Nanobody against an I78 family peptidase inhibitor: design trials

The target is an I78 family peptidase inhibitor from Sphingomonas; the sequence used may be one domain of it.

Target sequence: MMKAFPLVALTLLACAPQPPLPGPAGKACSTARLGKLTGKVATVGLANEALKRSGATTSRAIGPGDAVTMDYRADRLNIHLDAKGNVDHFTCG

Starting nanobody, numbered sequentially along the chain shown: QVQLVESGGGLVQVGGSLRLSCVVSGSVSSIIAMGWYRQAPGKRREMVADIFSPDNIDYAGSVKGRFTISRDNAKKTSYLQMNNVKPEDTGVYYCRLFSREFYWGQGTQVTVSS

This is the structural model for those sequences.
């Protein structure tokens, strides 16, 4: 009698909050090391530190209600700012 | 009262050059980022260039290699040097400032004609 094969469950990656990966692992931009910068007052120094920690080559400021351009850039850090000029969150693209 | 005043717009022939200037007037605590955006009729406003510092500049892919953004912190001014302009560069160019808040200029028209 043929044995049943173990069913390999295909787990879908959920979009749940999770710790970012450490450092850029073959990527040009990672948000993994930026958590301590969220909520802080945005400055040129913060933007440059975020750029360095992310491994990106460029960064841009995104204001509340700004349309994000559809020109995805794997090496770009997006710094999303709230209405008070604090860092709201980061994305790569 | 913070105001951004763009200048340098106008008519330019295809393949030509134009330099836009944006002067910040009024009191700001610090100038964190300056940028240039543009809007053609019937299109969305798009980012052209954004600068935090000389080593932290971003360009739209459509202008990279042709346009150069710079800033002069002492004069509270940003510049957009537009070289080798194309018909697709026609639009209203807006200066943007980030200093605790975002500020926009009134815009300056750039028209590329053959």
């Amino acid at each position: 009698m043929m044995k049943a094969f173990p069913l390999v469950a295909l787990t879908l990656l959920a979009c749940a909050p999770q710790p970012p990966l450490p450092g850029p692992a073959g990527k040009a931009c990672s948000t993994a090391r930026l958590g301590k910068l969220t909520g802080k007052v945005a400055t040129v120094g913060l933007a440059n530190e975020a750029l360095k920690r992310s491994g990106a080559t460029t960064s841009r400021a995104i204001g509340p209600g700004d349309a994000v351009t559809m020109d995805y850039r794997a090496d770009r850090l997006n710094i999303h700012l709230d209405a008070k000029g604090n860092v709201d969150h980061f994305t790569c693209g | 009262q913070v105001q951004l005043v763009e200048s340098g717009g106008g008519l330019v022939q295809v393949g030509g050059s134009l330099r836009l200037s944006c002067v910040v007037s009024g009191s700001v605590s610090s100038i964190i980022a300056m940028g240039w955006y543009r809007q053609a009729p019937g299109k969305r406003r798009e980012m052209v260039a954004d600068i935090f510092s000389p080593d932290n500049i971003d360009y739209a892919g459509s202008v990279k290699g042709r346009f150069t953004i710079s800033r002069d912190n002492a004069k509270k001014t940003s510049y957009l040097q537009m070289n080798n302009v194309k018909p697709e560069d026609t639009g209203v160019y807006y200066c943007r400032l980030f200093s605790r808040e975002f500020y926009w200029g009134q815009g300056t028209q750039v028209t590329v004609s053959s």

Structures and effects alike were worked out by computer, the effects from scores of the interface, and nothing here has been tested by experiment.

Trial 1 makes two edits to the starting design: aspartate 55 to glycine in CDR2 and arginine 100 to glycine in CDR3. Asp55 only grazes the target's Leu51. Arg100 does more: its side chain lies against Val41 and hydrogen-bonds to the backbone of Lys84, while its own backbone pairs with the backbone of Gly85. Against the target, the double variant is predicted to perform better than the starting design, so it becomes the reference. Gly55 still grazes Leu51, and Gly100 keeps the backbone bond to Gly85 but loses the side-chain contacts. The contacts do not explain the gain, and the two edits cannot be separated. They do suggest that the arginine side chain is not needed.

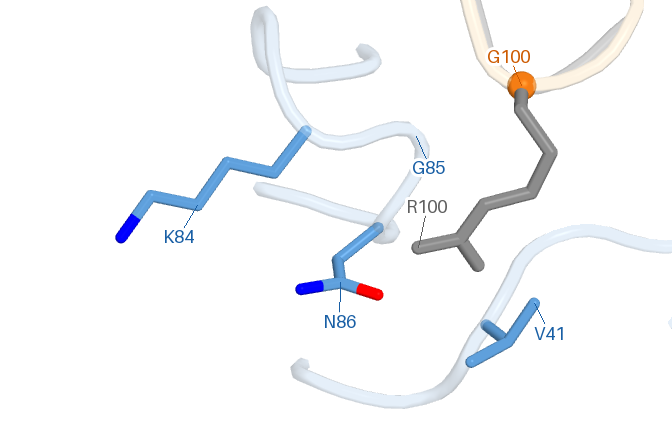
Close-up of arginine 100 to glycine near the target's Val41, Lys84, Gly85 and Asn86, with the old side chain in gray, the new one in orange and the target's residues in blue. Dashes in these pictures mark polar contacts in a single prediction; the text follows the consensus of the predictions, so the two can differ.

Trial 2 edits phenylalanine 52 to valine, in CDR2. Phe52 lies against Ala47, Arg60, Ala61 and Ile79 of the target, a mostly nonpolar group. According to the prediction, phenylalanine 52 to valine makes the binder far worse at holding the target, and the reference stays as it was. Val52 touches only Val44, and the neighboring Asp50 loses its side-chain hydrogen bond to the backbone of Ala61. Valine is probably too small to cover the surface that the aromatic ring covered.

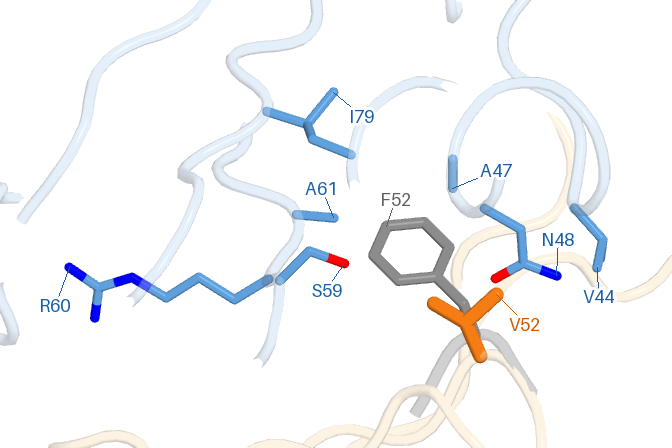
Close-up of phenylalanine 52 to valine, with the target's Val44, Ala47, Arg60, Ala61 and Ile79 among the residues drawn.

Trial 3 returns to the same position in the reference, with phenylalanine 52 to tyrosine. The ring is kept and a hydroxyl is added, facing the same set of contacts: Ala47, Arg60, Ala61 and Ile79. In the tyrosine variant, recognition of the target is predicted to be far poorer than in the reference, which is retained. The model does not place Tyr52 reliably, so its new contacts cannot be read. One plausible reason is that the added polar group is poorly accommodated among largely nonpolar neighbors.

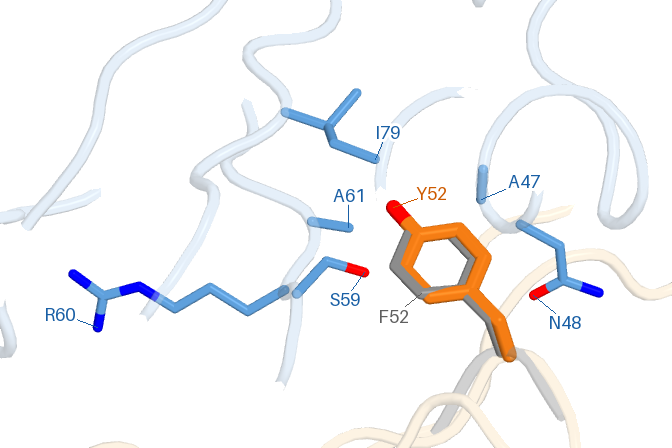
Close-up of phenylalanine 52 to tyrosine, with the target's Ala47, Arg60, Ala61 and Ile79 among the residues drawn.

Trial 4 edits phenylalanine 102 to isoleucine, in CDR3. In the reference, Phe102 rests on the target's Gly63, Pro64 and Leu81. Phenylalanine 102 to isoleucine, applied to this binder, yields what is predicted to be a much looser binder of the target, and the edit is dropped. Ile102 keeps only Gly63. Two other binder residues lose contacts as well: Ile32 comes away from Val44, and Phe98 from Ala42. The likely reason is that the smaller, non-aromatic side chain covers less of the target.

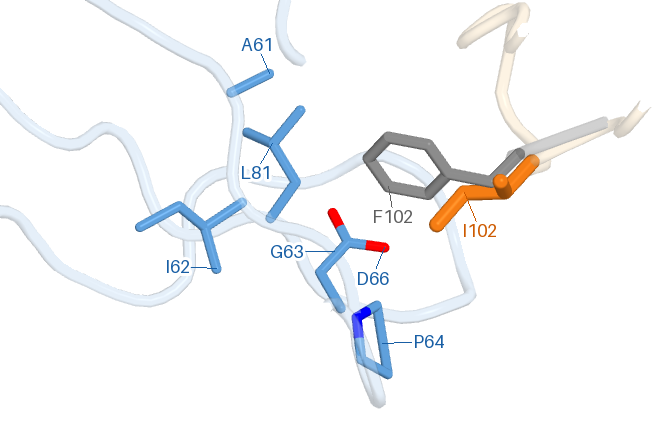
Close-up of phenylalanine 102 to isoleucine, with the target's Gly63, Pro64 and Leu81 among the residues drawn.

Trial 5 edits serine 53 to lysine, in CDR2. Ser53 is small and makes a hydrogen bond to the target's Asn48. In this binder, serine 53 to lysine is predicted to reduce binding sharply, so the reference does not change. Lys53 still lies against Asn48 but no longer hydrogen-bonds to it, and the nearby Asn56 loses its own hydrogen bond to the same residue. A long, charged side chain probably crowds a place that suited a small polar one.

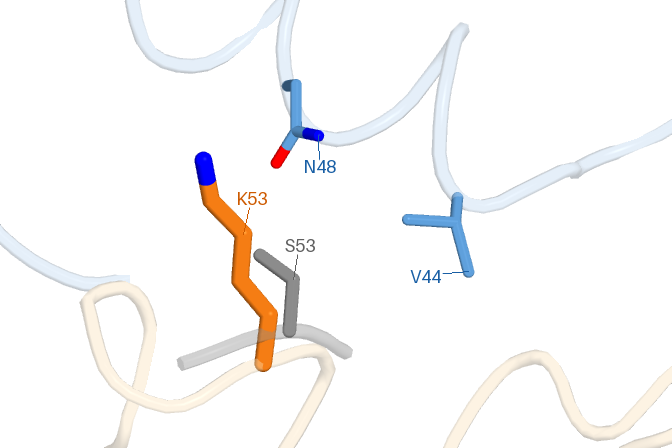
Close-up of serine 53 to lysine beside the target's Val44 and Asn48.

Trial 6 edits isoleucine 32 to lysine, in CDR1. Ile32 sits against Ala42, Thr43 and Val44 of the target. With isoleucine 32 to lysine, binding is predicted to come out much weaker than for the reference, which carries on without the edit. Lys32 gains a side-chain hydrogen bond to the backbone of Ala42 and still touches Thr43, but its contact with Val44 is gone. The new bond does not appear to repay the cost of putting a positive charge where a nonpolar side chain had been.

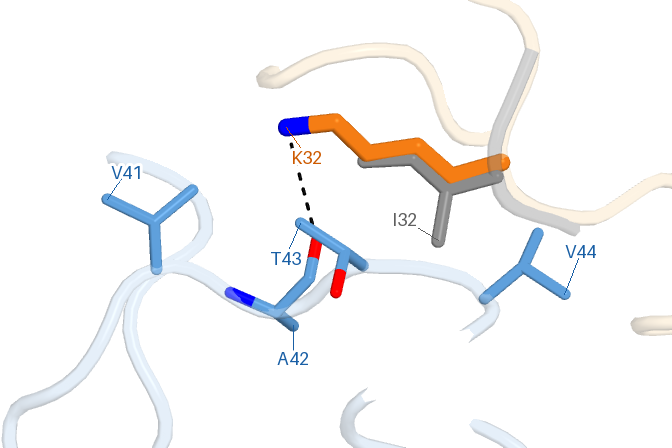
Close-up of isoleucine 32 to lysine, with the target's Val41, Ala42, Thr43 and Val44.

Trial 7 takes the reference back to position 53, this time with serine 53 to isoleucine. The residue being replaced is the one that hydrogen-bonds to the target's Asn48. Against the target, the isoleucine variant is predicted to perform far worse than the reference, and it is set aside. The position of Ile53 is uncertain in the model, so no contacts can be assigned to it. What is certain is that a hydrocarbon side chain cannot make the serine's hydrogen bond, and it is bulkier too; either could contribute.

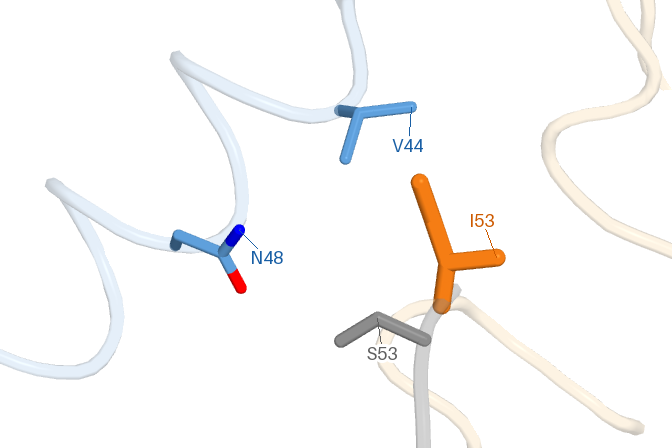
Close-up of serine 53 to isoleucine beside the target's Val44 and Asn48.

Trial 8 edits isoleucine 32 to valine. This is a small change at the CDR1 position that touches Ala42, Thr43 and Val44: the side chain stays nonpolar and branched but becomes slightly shorter. According to the prediction, isoleucine 32 to valine makes the binder better at holding the target, and the variant becomes the new reference. Val32 keeps Ala42 and Thr43 and gives up Val44, while Phe102 of the binder picks up a contact with the target's Ile62. The slightly smaller side chain may let the surrounding contacts settle better, though the contact list alone does not prove it.

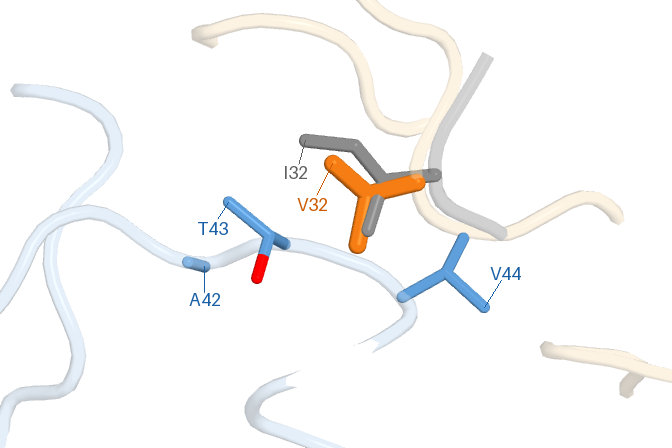
Close-up of isoleucine 32 to valine beside the target's Ala42, Thr43 and Val44.

Trial 9 edits arginine 96 to lysine, in CDR3. Arg96 does two jobs: its side chain hydrogen-bonds to the backbone of the target's Ala61 and forms a salt bridge with Asp66. In the lysine variant, recognition of the target is predicted to be poorer than in the reference, which therefore stands. Lys96 keeps the hydrogen bond to Ala61, but the salt bridge with Asp66 is absent. Both side chains are positively charged, so charge alone does not seem to be enough; the lost salt bridge is the likely cost.

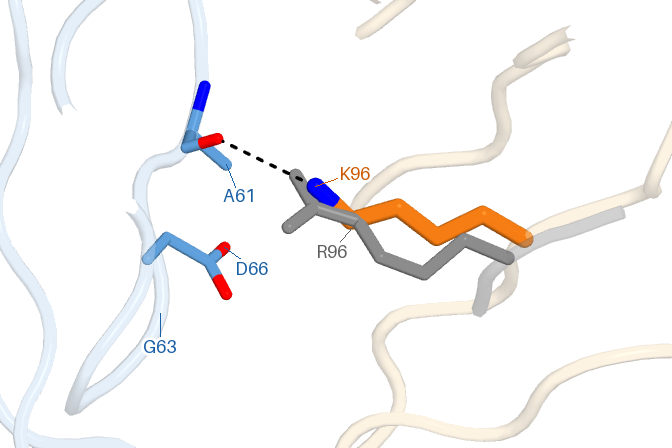
Close-up of arginine 96 to lysine beside the target's Ala61, Gly63 and Asp66.

Trial 10 edits phenylalanine 52 to isoleucine. In the current reference, Phe52 reaches Ala47, Ser59, Arg60, Ala61 and Ile79. Phenylalanine 52 to isoleucine, applied to this binder, yields a far looser binder of the target by prediction, and the reference is kept. Ile52 touches only Val44 and Ala47. Elsewhere in the binder, Val32 loses Ala42, and Asp58 loses both its hydrogen bond to Thr58 and its packing against that residue. As with valine, the likely problem is that an aliphatic side chain covers too little of the surface the ring spans.

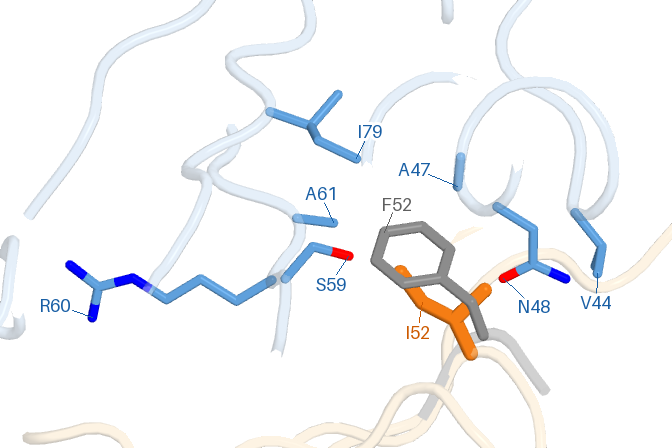
Close-up of phenylalanine 52 to isoleucine, with the target's Val44, Ala47, Ser59, Arg60, Ala61 and Ile79 among the residues drawn.

Trial 11 makes two edits together: valine 32 to leucine in CDR1 and isoleucine 57 to threonine in CDR2. Val32 contacts Ala42 and Thr43, while Ile57 only skims Thr58 and Ser59 of the target. In this binder, the pair is predicted to reduce binding greatly, so neither edit is carried forward. Leu32 actually touches more, adding Val44 to Ala42 and Thr43, and Thr57 skims the same two residues as before. Phe102 loses its contact with Ile62. These changes look small beside the size of the drop, and the trial cannot say which edit is responsible.

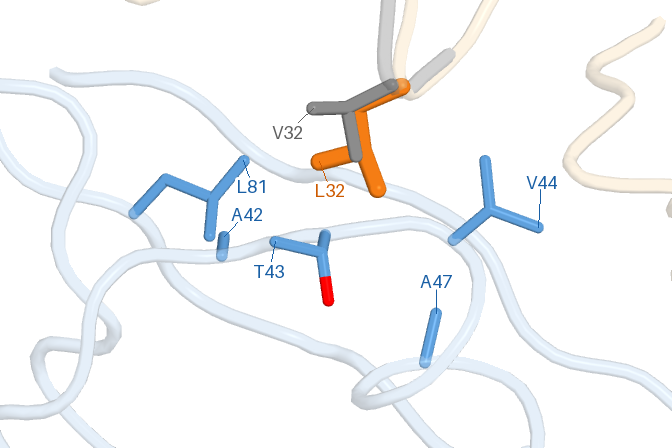
Close-up of valine 32 to leucine, with the target's Ala42, Thr43 and Val44 among the residues drawn.

Trial 12 also pairs two edits: aspartate 58 to proline in CDR2 and glycine 100 to leucine in CDR3. Asp58 hydrogen-bonds to the target's Thr58, lies against Thr58 and Arg60, and forms salt bridges with Arg73 and Arg76. Gly100 contributes its backbone bond to Gly85. With both edits in place, binding is predicted to come out much weaker than for the reference, which is unchanged. Neither new residue is placed with confidence. Proline has no charge with which to answer the two arginines, a likely part of the loss, but the share due to leucine 100 is unknown.

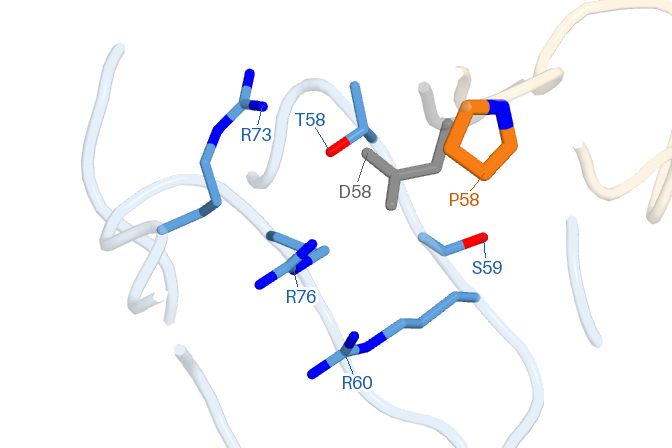
Close-up of aspartate 58 to proline beside the target's Thr58, Ser59, Arg60, Arg73 and Arg76.

Trial 13 edits alanine 33 to valine, in CDR1. Ala33 comes close to the target's Ala61 but makes very little contact with it. Against the target, the valine variant is predicted to perform better than the reference, and it takes over that role. Val33 now rests properly against Ala61. The likely reason is simple: a somewhat larger nonpolar side chain adds contact with a nonpolar neighbor.

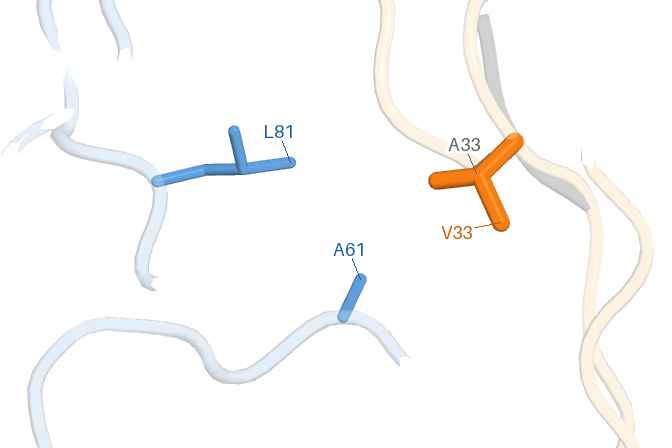
Close-up of alanine 33 to valine beside the target's Ala61 and Leu81.

Trial 14 edits serine 53 to histidine, replacing the small side chain that hydrogen-bonds to the target's Asn48 with a larger one that can also form hydrogen bonds. According to the prediction, serine 53 to histidine makes the binder far worse at holding the target, and the reference remains in place. His53 does keep the bond to Asn48. The losses are elsewhere: Val33 and Phe52 both come away from Ala61, and Val32 exchanges Ala42 for Val44. The added bulk probably disturbs the neighboring contacts.

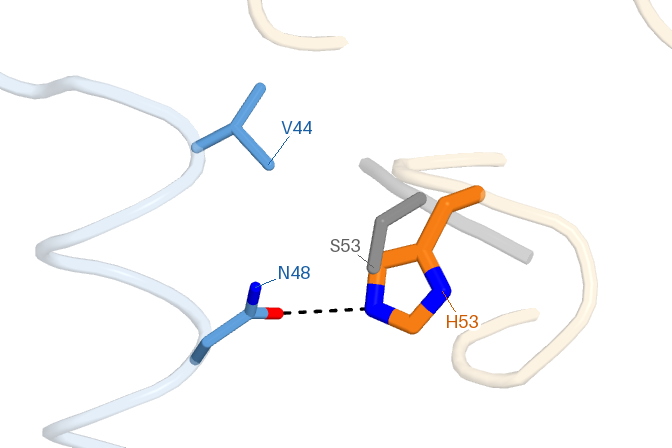
Close-up of serine 53 to histidine beside the target's Val44 and Asn48.

Trial 15 combines isoleucine 31 to leucine in CDR1 with glutamate 101 to aspartate in CDR3. Both old residues sit at the margin, Ile31 near the target's Val44 and Glu101 near Ala83, with little contact. In the double variant, recognition of the target is predicted to be far poorer than in the reference, and both edits are discarded. Leu31 and Asp101 have the same slight contacts as their predecessors; the one recorded loss is that of Phe102 with Ala61. That hardly accounts for so large a drop, and the edits cannot be told apart.

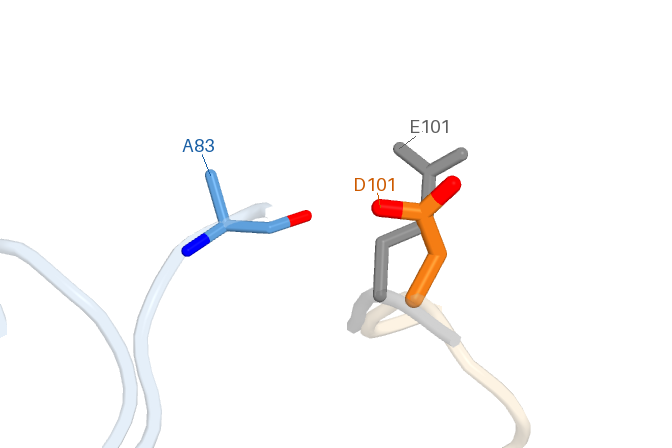
Close-up of glutamate 101 to aspartate beside the target's Ala83.

Trial 16 edits glycine 100 to threonine, at the CDR3 position whose backbone bonds to the backbone of Gly85. Glycine 100 to threonine, applied to this binder, yields a binder of the target predicted to be about equivalent to the reference, so the reference is not replaced. Thr100 keeps the same backbone bond and adds no other contact, which fits the unchanged result.

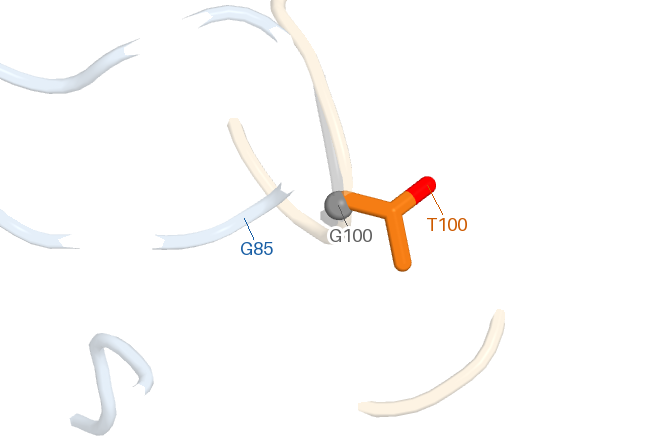
Close-up of glycine 100 to threonine beside the target's Gly85.

The overall best is therefore the variant from trial 13, carrying Val32, Val33, Gly55 and Gly100. It is predicted to bind far better than the starting design.

Final sequence: QVQLVESGGGLVQVGGSLRLSCVVSGSVSSIVVMGWYRQAPGKRREMVADIFSPGNIDYAGSVKGRFTISRDNAKKTSYLQMNNVKPEDTGVYYCRLFSGEFYWGQGTQVTVSS

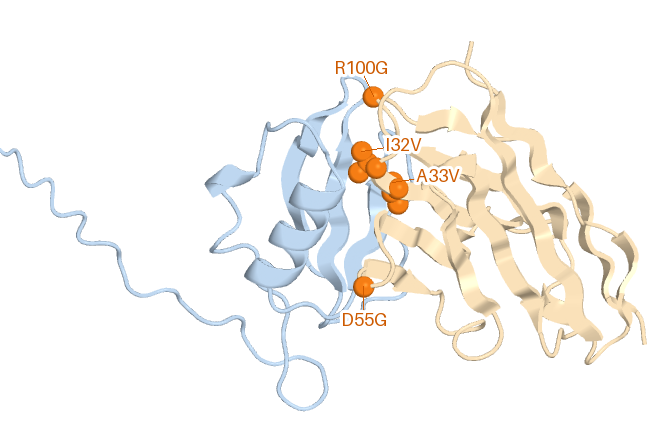
The whole final complex, with the target in pale blue, the binder in pale orange and the side chains that differ from the start as orange spheres.

What the predictions favor on this target is a nonpolar core ringed by well-placed polar and charged contacts. In the core, position 52 needs phenylalanine: valine, isoleucine and tyrosine all fare far worse. Position 102 also favors phenylalanine over isoleucine, for its reach across Ala61 to Pro64 and Leu81. Position 33 gains from valine against Ala61. Position 32 wants a compact nonpolar side chain, with valine ahead of isoleucine and lysine strongly disfavored; leucine is in doubt, since it was tried only alongside another edit.

Around that core, position 53 favors small, polar serine. Histidine shows that keeping the bond to Asn48 is not enough if the side chain is larger. Position 96 favors arginine, which pairs with Asp66 as well as bonding to Ala61. Aspartate 58 faces Arg73 and Arg76, so a negative charge makes sense there, although its only replacement came with a second edit. Asn56, untested, bonds to Asn48 and Ser59 and looks worth keeping.

Position 100 seems to need its backbone more than its side chain, as glycine and threonine come out alike. The main things to avoid are bulk at 53, charge at 32 and loss of the aromatic rings at 52 and 102. Lys64 lies near the target's Arg73, a pairing of like charges that no trial has examined.